# Fitting a minibinder to a Nocardia CdiA-CT RNase A domain

How does a small protein grip a surface where greasy side chains lie among hydroxyl groups, exposed strand backbone and charges of both signs? It has to cover the nonpolar patches while giving buried polar groups new partners in place of water. That is the problem at this site on the target, a bacterial CdiA-CT RNase A domain-containing protein from Nocardia.

Target sequence: MQRDIERAAQIVRAASEFEWAWTVADLADFSDRVGWQQSRPEDRSPSLTTDLAIERTDALLYINNRVNPDVPRPLEQITFNVTDAIVNDPGMKPEIDRVFDELTQRVFEVVEKRPDGSWVEPTRGLRWDLPGIVVTVTTSKTGVYLNFISPAYQKWNDENDANLEED

Starting minibinder, 82 residues: MKKYVKFDGVKFEIVEETDDFVLLRVDPKKIKKLKKKYPESTILQDVYDQVIQLYPNKKKYSLPEIKIEKKDGGVYITIYIN

Structure prediction before any mutation:
């Protein structure tokens, strides 16, 4: 399983220092800051390609208006792979756990504070609430991910998760 | 033939595919149960990774944007890829 922990940690430092507005306009500016490729085919939608030394360089963009339905196309979250992943390979969990441990140690060194949240079951995650951005490191059955999250979206999601049990 | 991907025993059914996107439907009660156990991004990243494996030619032109809508007794997830 390919991985690029050192570059991922450098990206976290850049994201922690970036002035996020959490609109799609951020994509061009952040890409320029970190050297990511922003692809613009004749289509209107942006896409991002990371520069991590792995094959999975597609960054997943969450552009939804669930927090503020009247605001068109706010950027809620950017998620990208720190590892390549093999779908439906349950034997990969020990390697995923090792990468998670290494990455979270490097992120801790970069942000220089304790996580504000953690979980271990059924999958692992650590969360840091920073000025202007929420950073999480998460695992799934397919790999290890970095997530850059709008504080407004995270607050909305936290408040909605607290209410889900009553539906 | 119906296609789907699974996350923790829950089916995300592919209800439409075009050159530009793949549309998934999941039962609202089942995804609510998943969200009690996992962050939403963990669920959706895993689902996305499975979807792109089904369409290997599309991932080279991907505009990976996820839109989520709850309507008509379902939760609909649009994955924009081309």
């Amino acid at each position: 399983m390919q991985r690029d922990i050192e570059r991922a940690a450098q990206i976290v430092r850049a994201a922690s220092e970036f002035e996020w507005a959490w609109t799609v306009a951020d994509l061009a500016d952040f890409s320029d800051r970190v050297g990511w490729q922003q692809s613009r085919p004749e289509d209107r939608s942006p896409s991002l390609t990371t520069d991590l030394a792995i094959e999975r360089t597609d960054a997943l963009l969450y552009i939804n208006n669930r927090v503020n339905p009247d605001v068109p196309r706010p950027l809620e979250q950017i998620t990208f792979n720190v590892t390549d992943a093999i779908v439906n390979d349950p034997g990969m969990k020990p390697e995923i756990d090792r990468v998670f441990d290494e990455l979270t140690q490097r992120v801790f060194e970069v942000v220089e504070k304790r996580p504000d949240g953690s979980w271990v079951e059924p999958t692992r995650g650590l969360r840091w609430d920073l000025p202007g951005i929420v950073v999480t490191v998460t695992t799934s059955k397919t790999g290890v991910y970095l997530n850059f999250i709008s504080p407004a979206y995270q607050k909305w999601n936290d408040e909605n998760d607290a209410n889900l049990e009553e539906d | 033939m119906k296609k789907y991907v699974k996350f923790d025993g829950v089916k995300f059914e592919i209800v439409e595919e075009t050159d530009d996107f793949v549309l998934l439907r999941v039962d609202p009660k089942k995804i609510k149960k998943l969200k009690k156990k996992y962050p939403e991004s963990t669920i959706l990243q895993d689902v996305y990774d499975q979807v792109i494996q089904l369409y290997p030619n599309k991932k080279k032109y991907s505009l990976p944007e996820i839109k989520i809508e709850k309507k008509d007794g379902g939760v609909y997830i649009t994955i924009y890829i081309n």

Every structure and outcome here is computed, and none rests on a binding measurement. Edits always refer to the binder, and each variant is compared with the parent sequence, meaning the best design up to that point.

## 1. S41K+L63Y

Q: Should S41K+L63Y be considered a gain-of-binding variant?

A: No, it is predicted to lose much of its binding. Binder Ser41, in helix 2, lies lightly against target Tyr62, Gln77, Thr79 and Asn147, while binder Leu63, in a loop, rests on target Ser47. The variant cannot be placed reliably. Both replacements are larger, so crowding is plausible at either position.

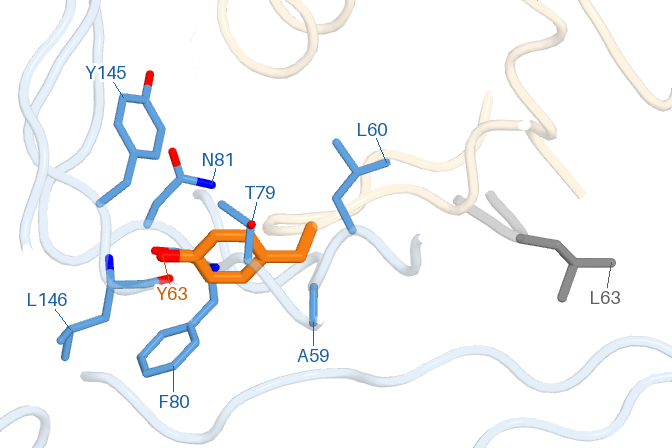
L63Y, laid onto the parent's pose, with the old side chain gray, the new one orange, and target residues including Ala59, Leu60 and Tyr145 blue. Here and below, any dashes link polar atoms that lie close in one sampled model; the text counts only contacts that most of the models share.

## 2. Y38M+Q45R

Q: What's the verdict on Y38M+Q45R?

A: Unfavourable, with weaker predicted binding. Binder loop residue Tyr38 covers target Pro122 and Thr123, whereas methionine covers Trp119 and Pro122. In binder helix 2, Arg45 keeps glutamine's contacts with target Thr79 and Tyr145 and adds a hydrogen bond to Asn81, but brings positive charge near target Arg56. The cost cannot be assigned to either edit alone.

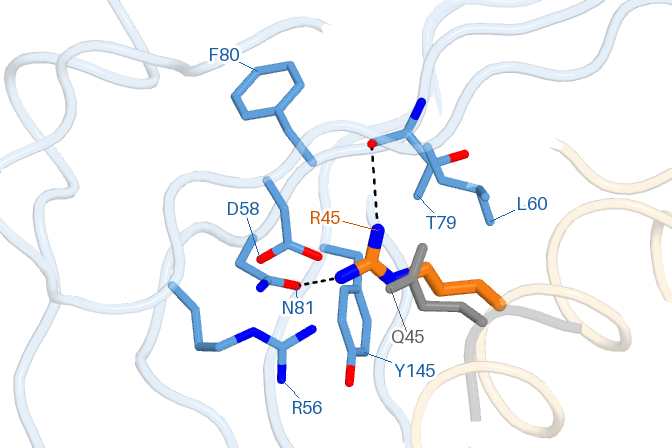
Q45R with target Arg56, Thr79, Asn81 and Tyr145.

## 3. Y38W+I66M

Q: Is binding to the target enhanced by the Y38W+I66M variant?

A: No, predicted binding is greatly diminished, and no dependable complex emerges. A bulky tryptophan may not fit where binder Tyr38 meets target Pro122 and Thr123. Binder Ile66, in strand 4, touches target Leu60 and pairs backbones with Leu61; flexible methionine may support that pairing less well.

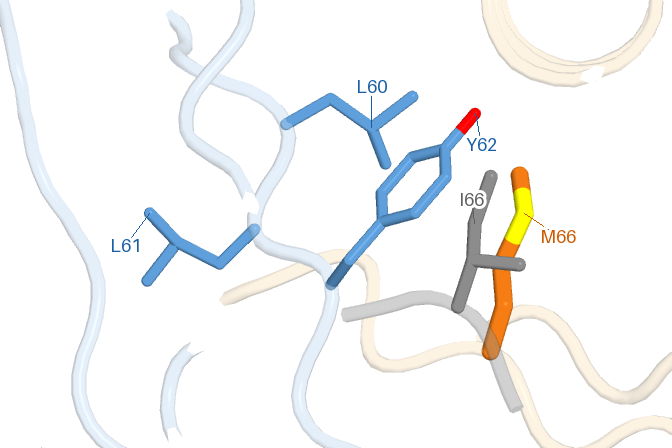
I66M with target Leu60, Leu61 and Tyr62.

## 4. D49F+K67R

Q: Should D49F+K67R be considered a gain-of-binding variant?

A: No, a large loss is predicted, with the binder's position uncertain. Binder Asp49, in helix 2, forms a salt bridge with target Arg56 and hydrogen bonds with Thr142 and Tyr145, none of which a phenylalanine side chain can supply. Binder Lys67, in strand 4, only grazes target Asn64, so D49F is the likelier cause, though it is not tested alone.

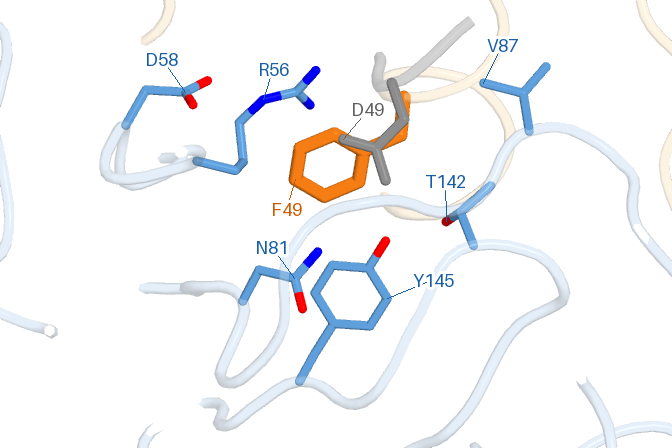
D49F with target Arg56, Thr142 and Tyr145.

## 5. P39G+I52P

Q: What's the verdict on P39G+I52P?

A: Unfavourable, with far weaker predicted binding and no trustworthy placement. Binder loop residue Pro39 lies against target Trp119, and binder Ile52 against target Arg56. Glycine removes the ring that meets the tryptophan, while proline at 52 lacks a backbone NH and may distort helix 2.

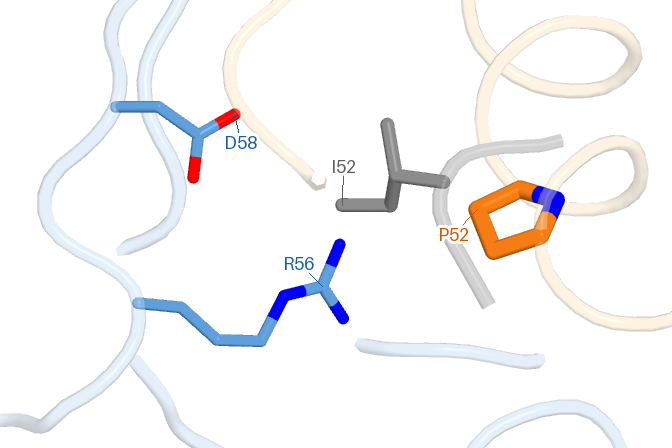
I52P with target Arg56 and Asp58.

## 6. I66V+I68V

Q: Is binding enhanced by the I66V+I68V variant?

A: No, it is predicted to be diminished. In binder strand 4, Ile66 and Ile68 use their backbones to hydrogen-bond to target Leu61 and Asn64, respectively. Valine suits strands but is one carbon smaller, so it may weaken packing such as that of Ile66 against target Leu60. The modelled complex is too uncertain to confirm this.

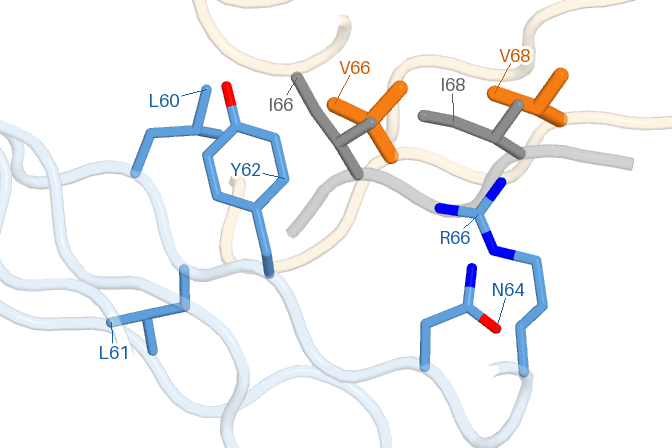
I66V+I68V with target Leu60, Leu61, Tyr62, Asn64 and Arg66.

## 7. E40L+L63I

Q: Should E40L+L63I be considered a gain-of-binding variant?

A: No, computed binding falls sharply, leaving no clear docking position. Binder Glu40, in helix 2, makes a salt bridge with target Arg66 and a hydrogen bond with Tyr153, and leucine can make neither. Isoleucine at binder position 63 also changes the shape offered to target Ser47, which may contribute.

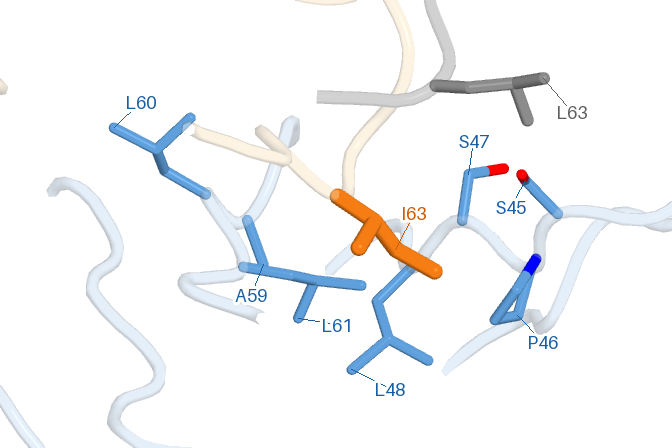
L63I, laid onto the parent's pose, with target Ser47, Leu48 and Ala59.

## 8. K35L+Q53R

Q: What's the verdict on K35L+Q53R?

A: Unfavourable, with weaker binding expected. Binder Lys35, in helix 1, just reaches target Asp161, and binder Gln53, in helix 2, rests against target Val87. The variant's contacts are unresolved, but removing a positive charge near an acid or adding one beside a nonpolar valine could be costly.

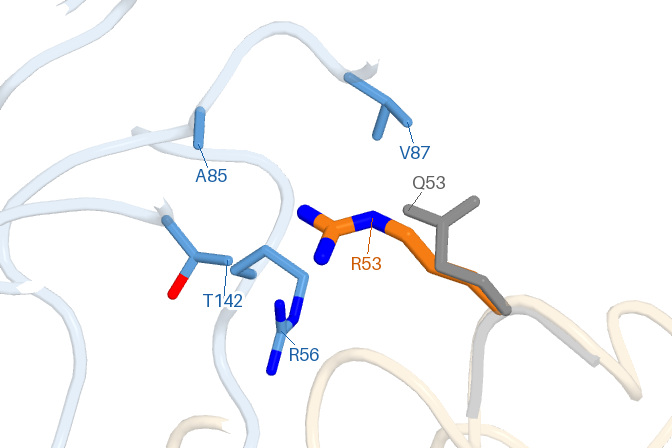
Q53R with target Arg56, Ala85, Val87 and Thr142.

## 9. Q45R+K67S

Q: Is binding to the target enhanced by the Q45R+K67S variant?

A: Yes, predicted binding is enhanced, and this becomes the parent sequence. Binder Arg45 keeps glutamine's contact with target Tyr145, loses that with Thr79 and sits near the like-charged Arg56. Binder Ser67 brushes target Ile63, Asn64 and Asn65, where lysine brushes only Asn64.

The whole binder shifts. Its Lys35 gains a salt bridge with target Asp161, its Lys32 bonds to that residue's backbone, and its Pro39 reaches target Thr138, while its Tyr48 and Asp49 give up some polar contacts. Since Q45R also appears in the unfavourable variant 2, its partner edit evidently matters, though the local contacts do not explain the gain.

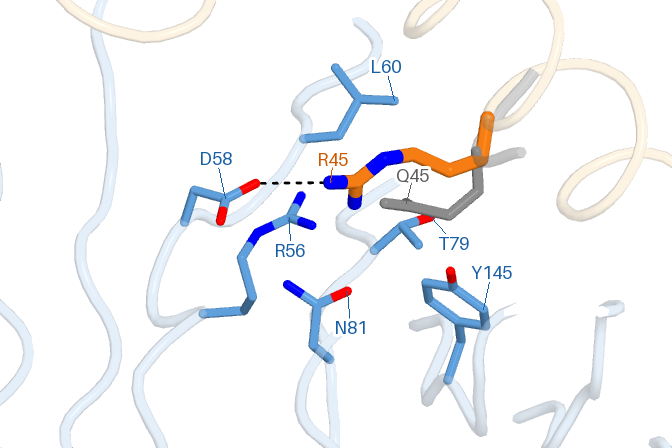
Q45R with target Arg56, Asp58, Thr79 and Tyr145.

## 10. T42V+S62A

Q: Should T42V+S62A be considered a gain-of-binding variant?

A: No, it loses heavily in predicted binding and has no reliable placement. Binder Thr42, in helix 2, hydrogen-bonds to the backbone of target Thr139 and touches Ser140. Binder loop residue Ser62 has no lasting target contact. Each edit removes a hydroxyl, and this pair cannot show which removal matters.

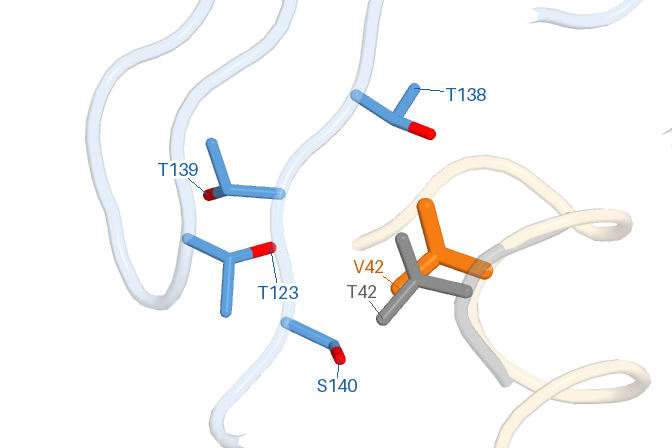
T42V with target Thr123, Thr138, Thr139 and Ser140.

## 11. S41V+V75A

Q: What's the verdict on S41V+V75A?

A: Unfavourable, with much weaker computed binding and an ill-defined complex. Binder Ser41 now hydrogen-bonds to target Asn147, which valine's side chain cannot do. Together with variant 1, this suggests a need for something small and polar. However, binder Val75, in strand 5, makes no steady contact with the target, and trimming it could loosen the binder's own fold.

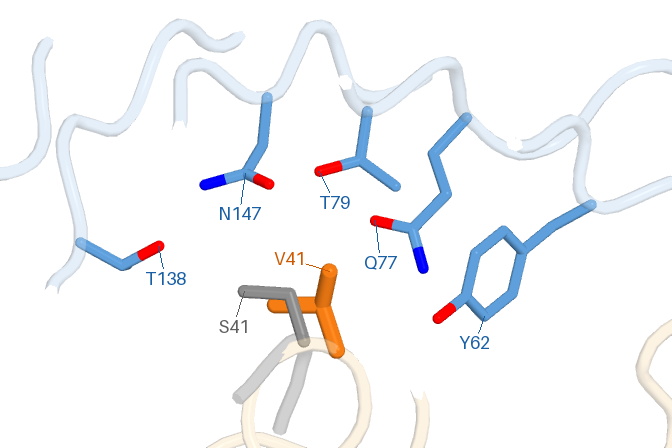
S41V with target Tyr62, Gln77, Thr79 and Asn147.

## 12. K35F+E65D

Q: Is binding enhanced by the K35F+E65D variant?

A: No, it is strongly diminished in the prediction, which gives no convincing arrangement. Phenylalanine cannot replace binder Lys35's hydrogen bond to target Asn157 or its salt bridge with Asp161. Binder Glu65, in strand 4, lies against target Arg44 and Ile63, bonds to Asn65 and pairs with Arg73. Aspartate keeps the charge but may lack the reach.

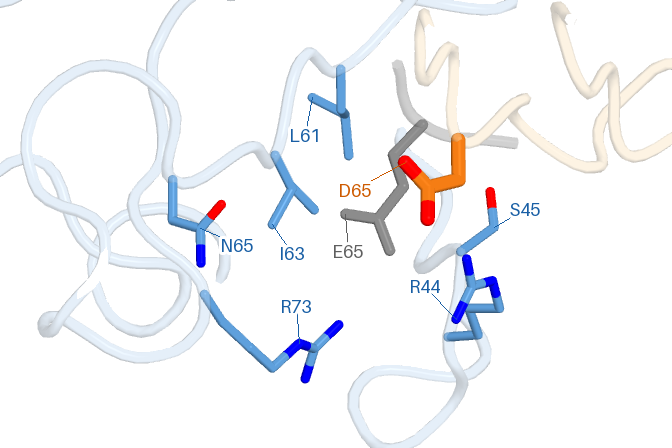
E65D with target Arg44, Ile63, Asn65 and Arg73.

## 13. P39Y+E65S

Q: Should P39Y+E65S be considered a gain-of-binding variant?

A: No, a steep loss is predicted, and the new contacts are uncertain. Serine removes the charge that binder Glu65 presents to target Arg73. Tyrosine replaces the binder's compact, rigid Pro39 against target Trp119 and Thr138. Either change could undermine the fit.

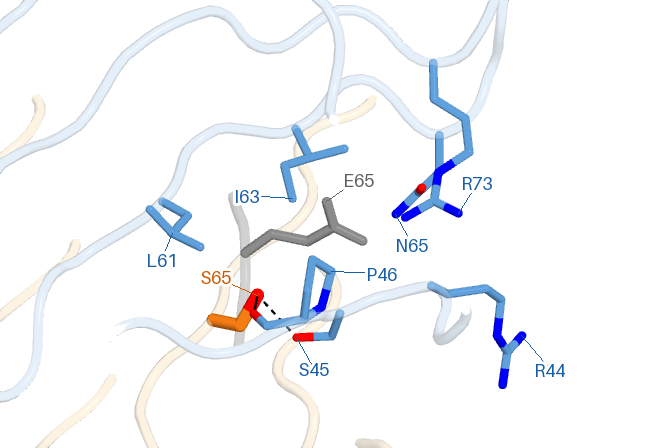
E65S with target Arg44, Ser45, Ile63 and Arg73.

## 14. R45N+Y61R

Q: What's the verdict on R45N+Y61R?

A: Unfavourable, with weaker modelled binding. Binder Arg45 presses against target Tyr145, whereas asparagine only skims Leu60, Tyr62, Thr79 and Tyr145. Binder loop position 61 stays in marginal contact with target Arg40, now with a like charge. Elsewhere, binder Lys70 loses its salt bridge with target Asp161. Any relief of repulsion near target Arg56 seems too small to offset these changes.

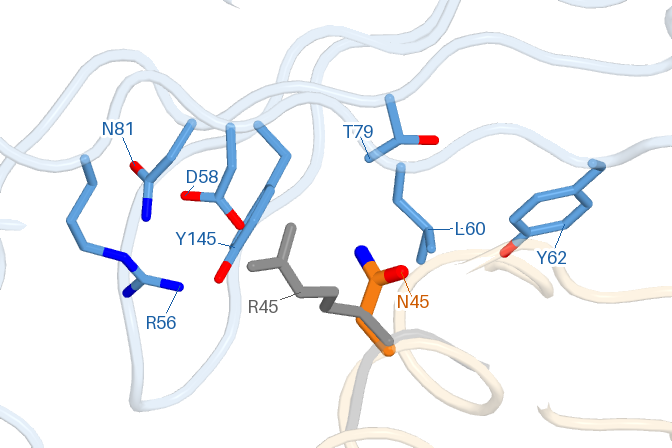
R45N with target Arg56, Leu60, Tyr62, Thr79 and Tyr145.

## 15. L23F+K70E

Q: Is binding to the target enhanced by the L23F+K70E variant?

A: No, predicted binding is severely diminished. Binder Lys70, in strand 4, lies against target Trp156 and Asn160, bonds to Asn157 and pairs with Asp161. Glutamate keeps none of these contacts, plausibly because the two acids repel. Binder position 23, in strand 3, loses its faint contact with target Arg66. The binder moves, and salt bridges regained elsewhere do not compensate.

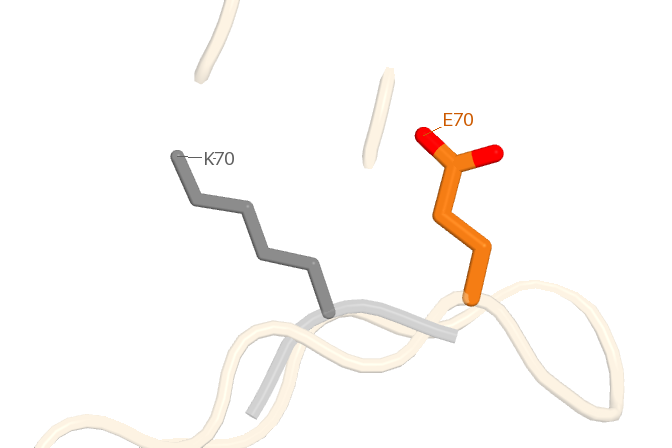
K70E, with the parent binder laid onto the new pose and no target residue near enough to draw.

## 16. L44I+L63S

Q: Should L44I+L63S be considered a gain-of-binding variant?

A: Yes, it gains predicted binding and becomes the parent sequence. Binder Ile44, in helix 2, meets target Tyr62 just as leucine does. Binder Leu63 by now only skims target Ser45, Pro46 and Ser47, while serine nestles against Ser47 and Leu48 and hydrogen-bonds to the backbones of Leu48 and Ala59. These bonds are a plausible source of the gain, although the edits are not separated.

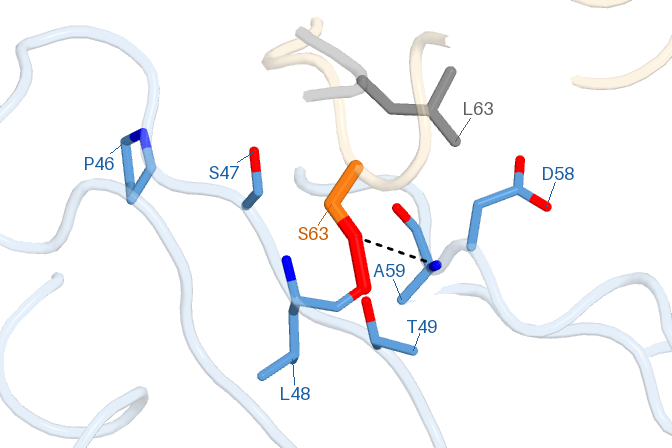
L63S with target Ser47, Leu48 and Ala59.

## 17. T42V+P64G

Q: What's the verdict on T42V+P64G?

A: Favourable: predicted binding improves, and both edits are kept. Binder Val42 exchanges threonine's contacts with target Thr139 and Ser140 for packing against Thr138. Binder loop residue Pro64 touches target Leu60, whereas glycine, which is flexible and has a backbone NH, pairs with the backbone of target Leu61. Binder Glu40 and Tyr48 also regain their respective bonds to target Arg66 and Asp58, while binder Lys35 loses its salt bridge. Given variant 10, valine at 42 appears acceptable in this setting but has no proven benefit of its own.

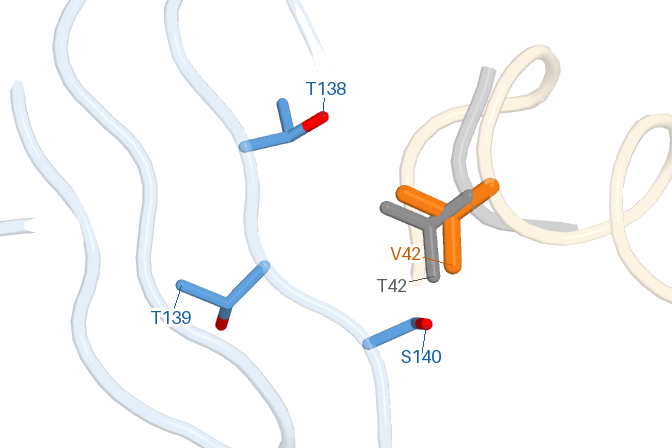
T42V with target Thr138, Thr139 and Ser140.

## What this target wants from a binder

The best design carries T42V+L44I+Q45R+L63S+P64G+K67S. It is predicted to bind far better than the start, with a confidently modelled interface.

Final sequence: MKKYVKFDGVKFEIVEETDDFVLLRVDPKKIKKLKKKYPESVIIRDVYDQVIQLYPNKKKYSSGEISIEKKDGGVYITIYIN

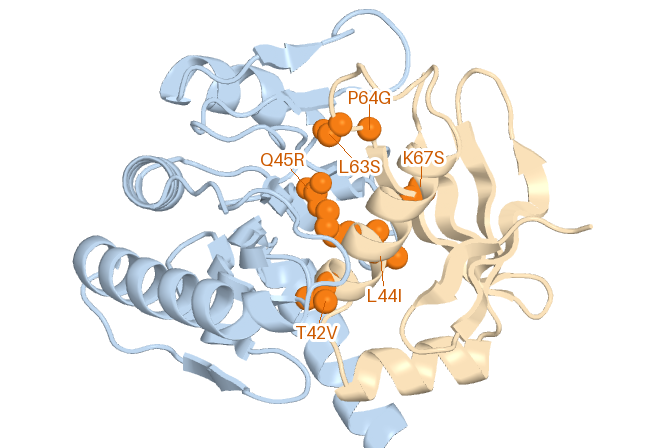
The whole final complex, with the target pale blue, the binder pale orange and side chains that differ from the start as orange spheres.

The predictions favour backbone pairing along target Leu61 to Asn64, supplied by binder Gly64, Ile66 and Ile68. The two isoleucines also cover target Leu60 and Tyr62, and a small hydroxyl side chain at binder position 63 reaches the backbone of target Leu48.

In binder helix 2, they favour a small polar residue at 41 for target Asn147, an aliphatic one at 44 for target Tyr62, and tyrosine at 48 for target Asp58 and Leu60. A long arginine at 45 reaches target Asp58, Asn81 and Tyr145 despite the nearby Arg56. Binder acids at 40, 49 and 65 meet target Arg66, Arg56 and Arg73, respectively, while the rings of binder Tyr38 and Pro39 cover target Pro122 and Trp119.

Because the edits come in pairs, the cautions are inferences. The predictions argue against removing or shortening those acids, adding bulk at binder positions 41 or 63, replacing Tyr38, Pro39 or the strand 4 isoleucines, putting proline within helix 2, and placing an acid near target Asp161.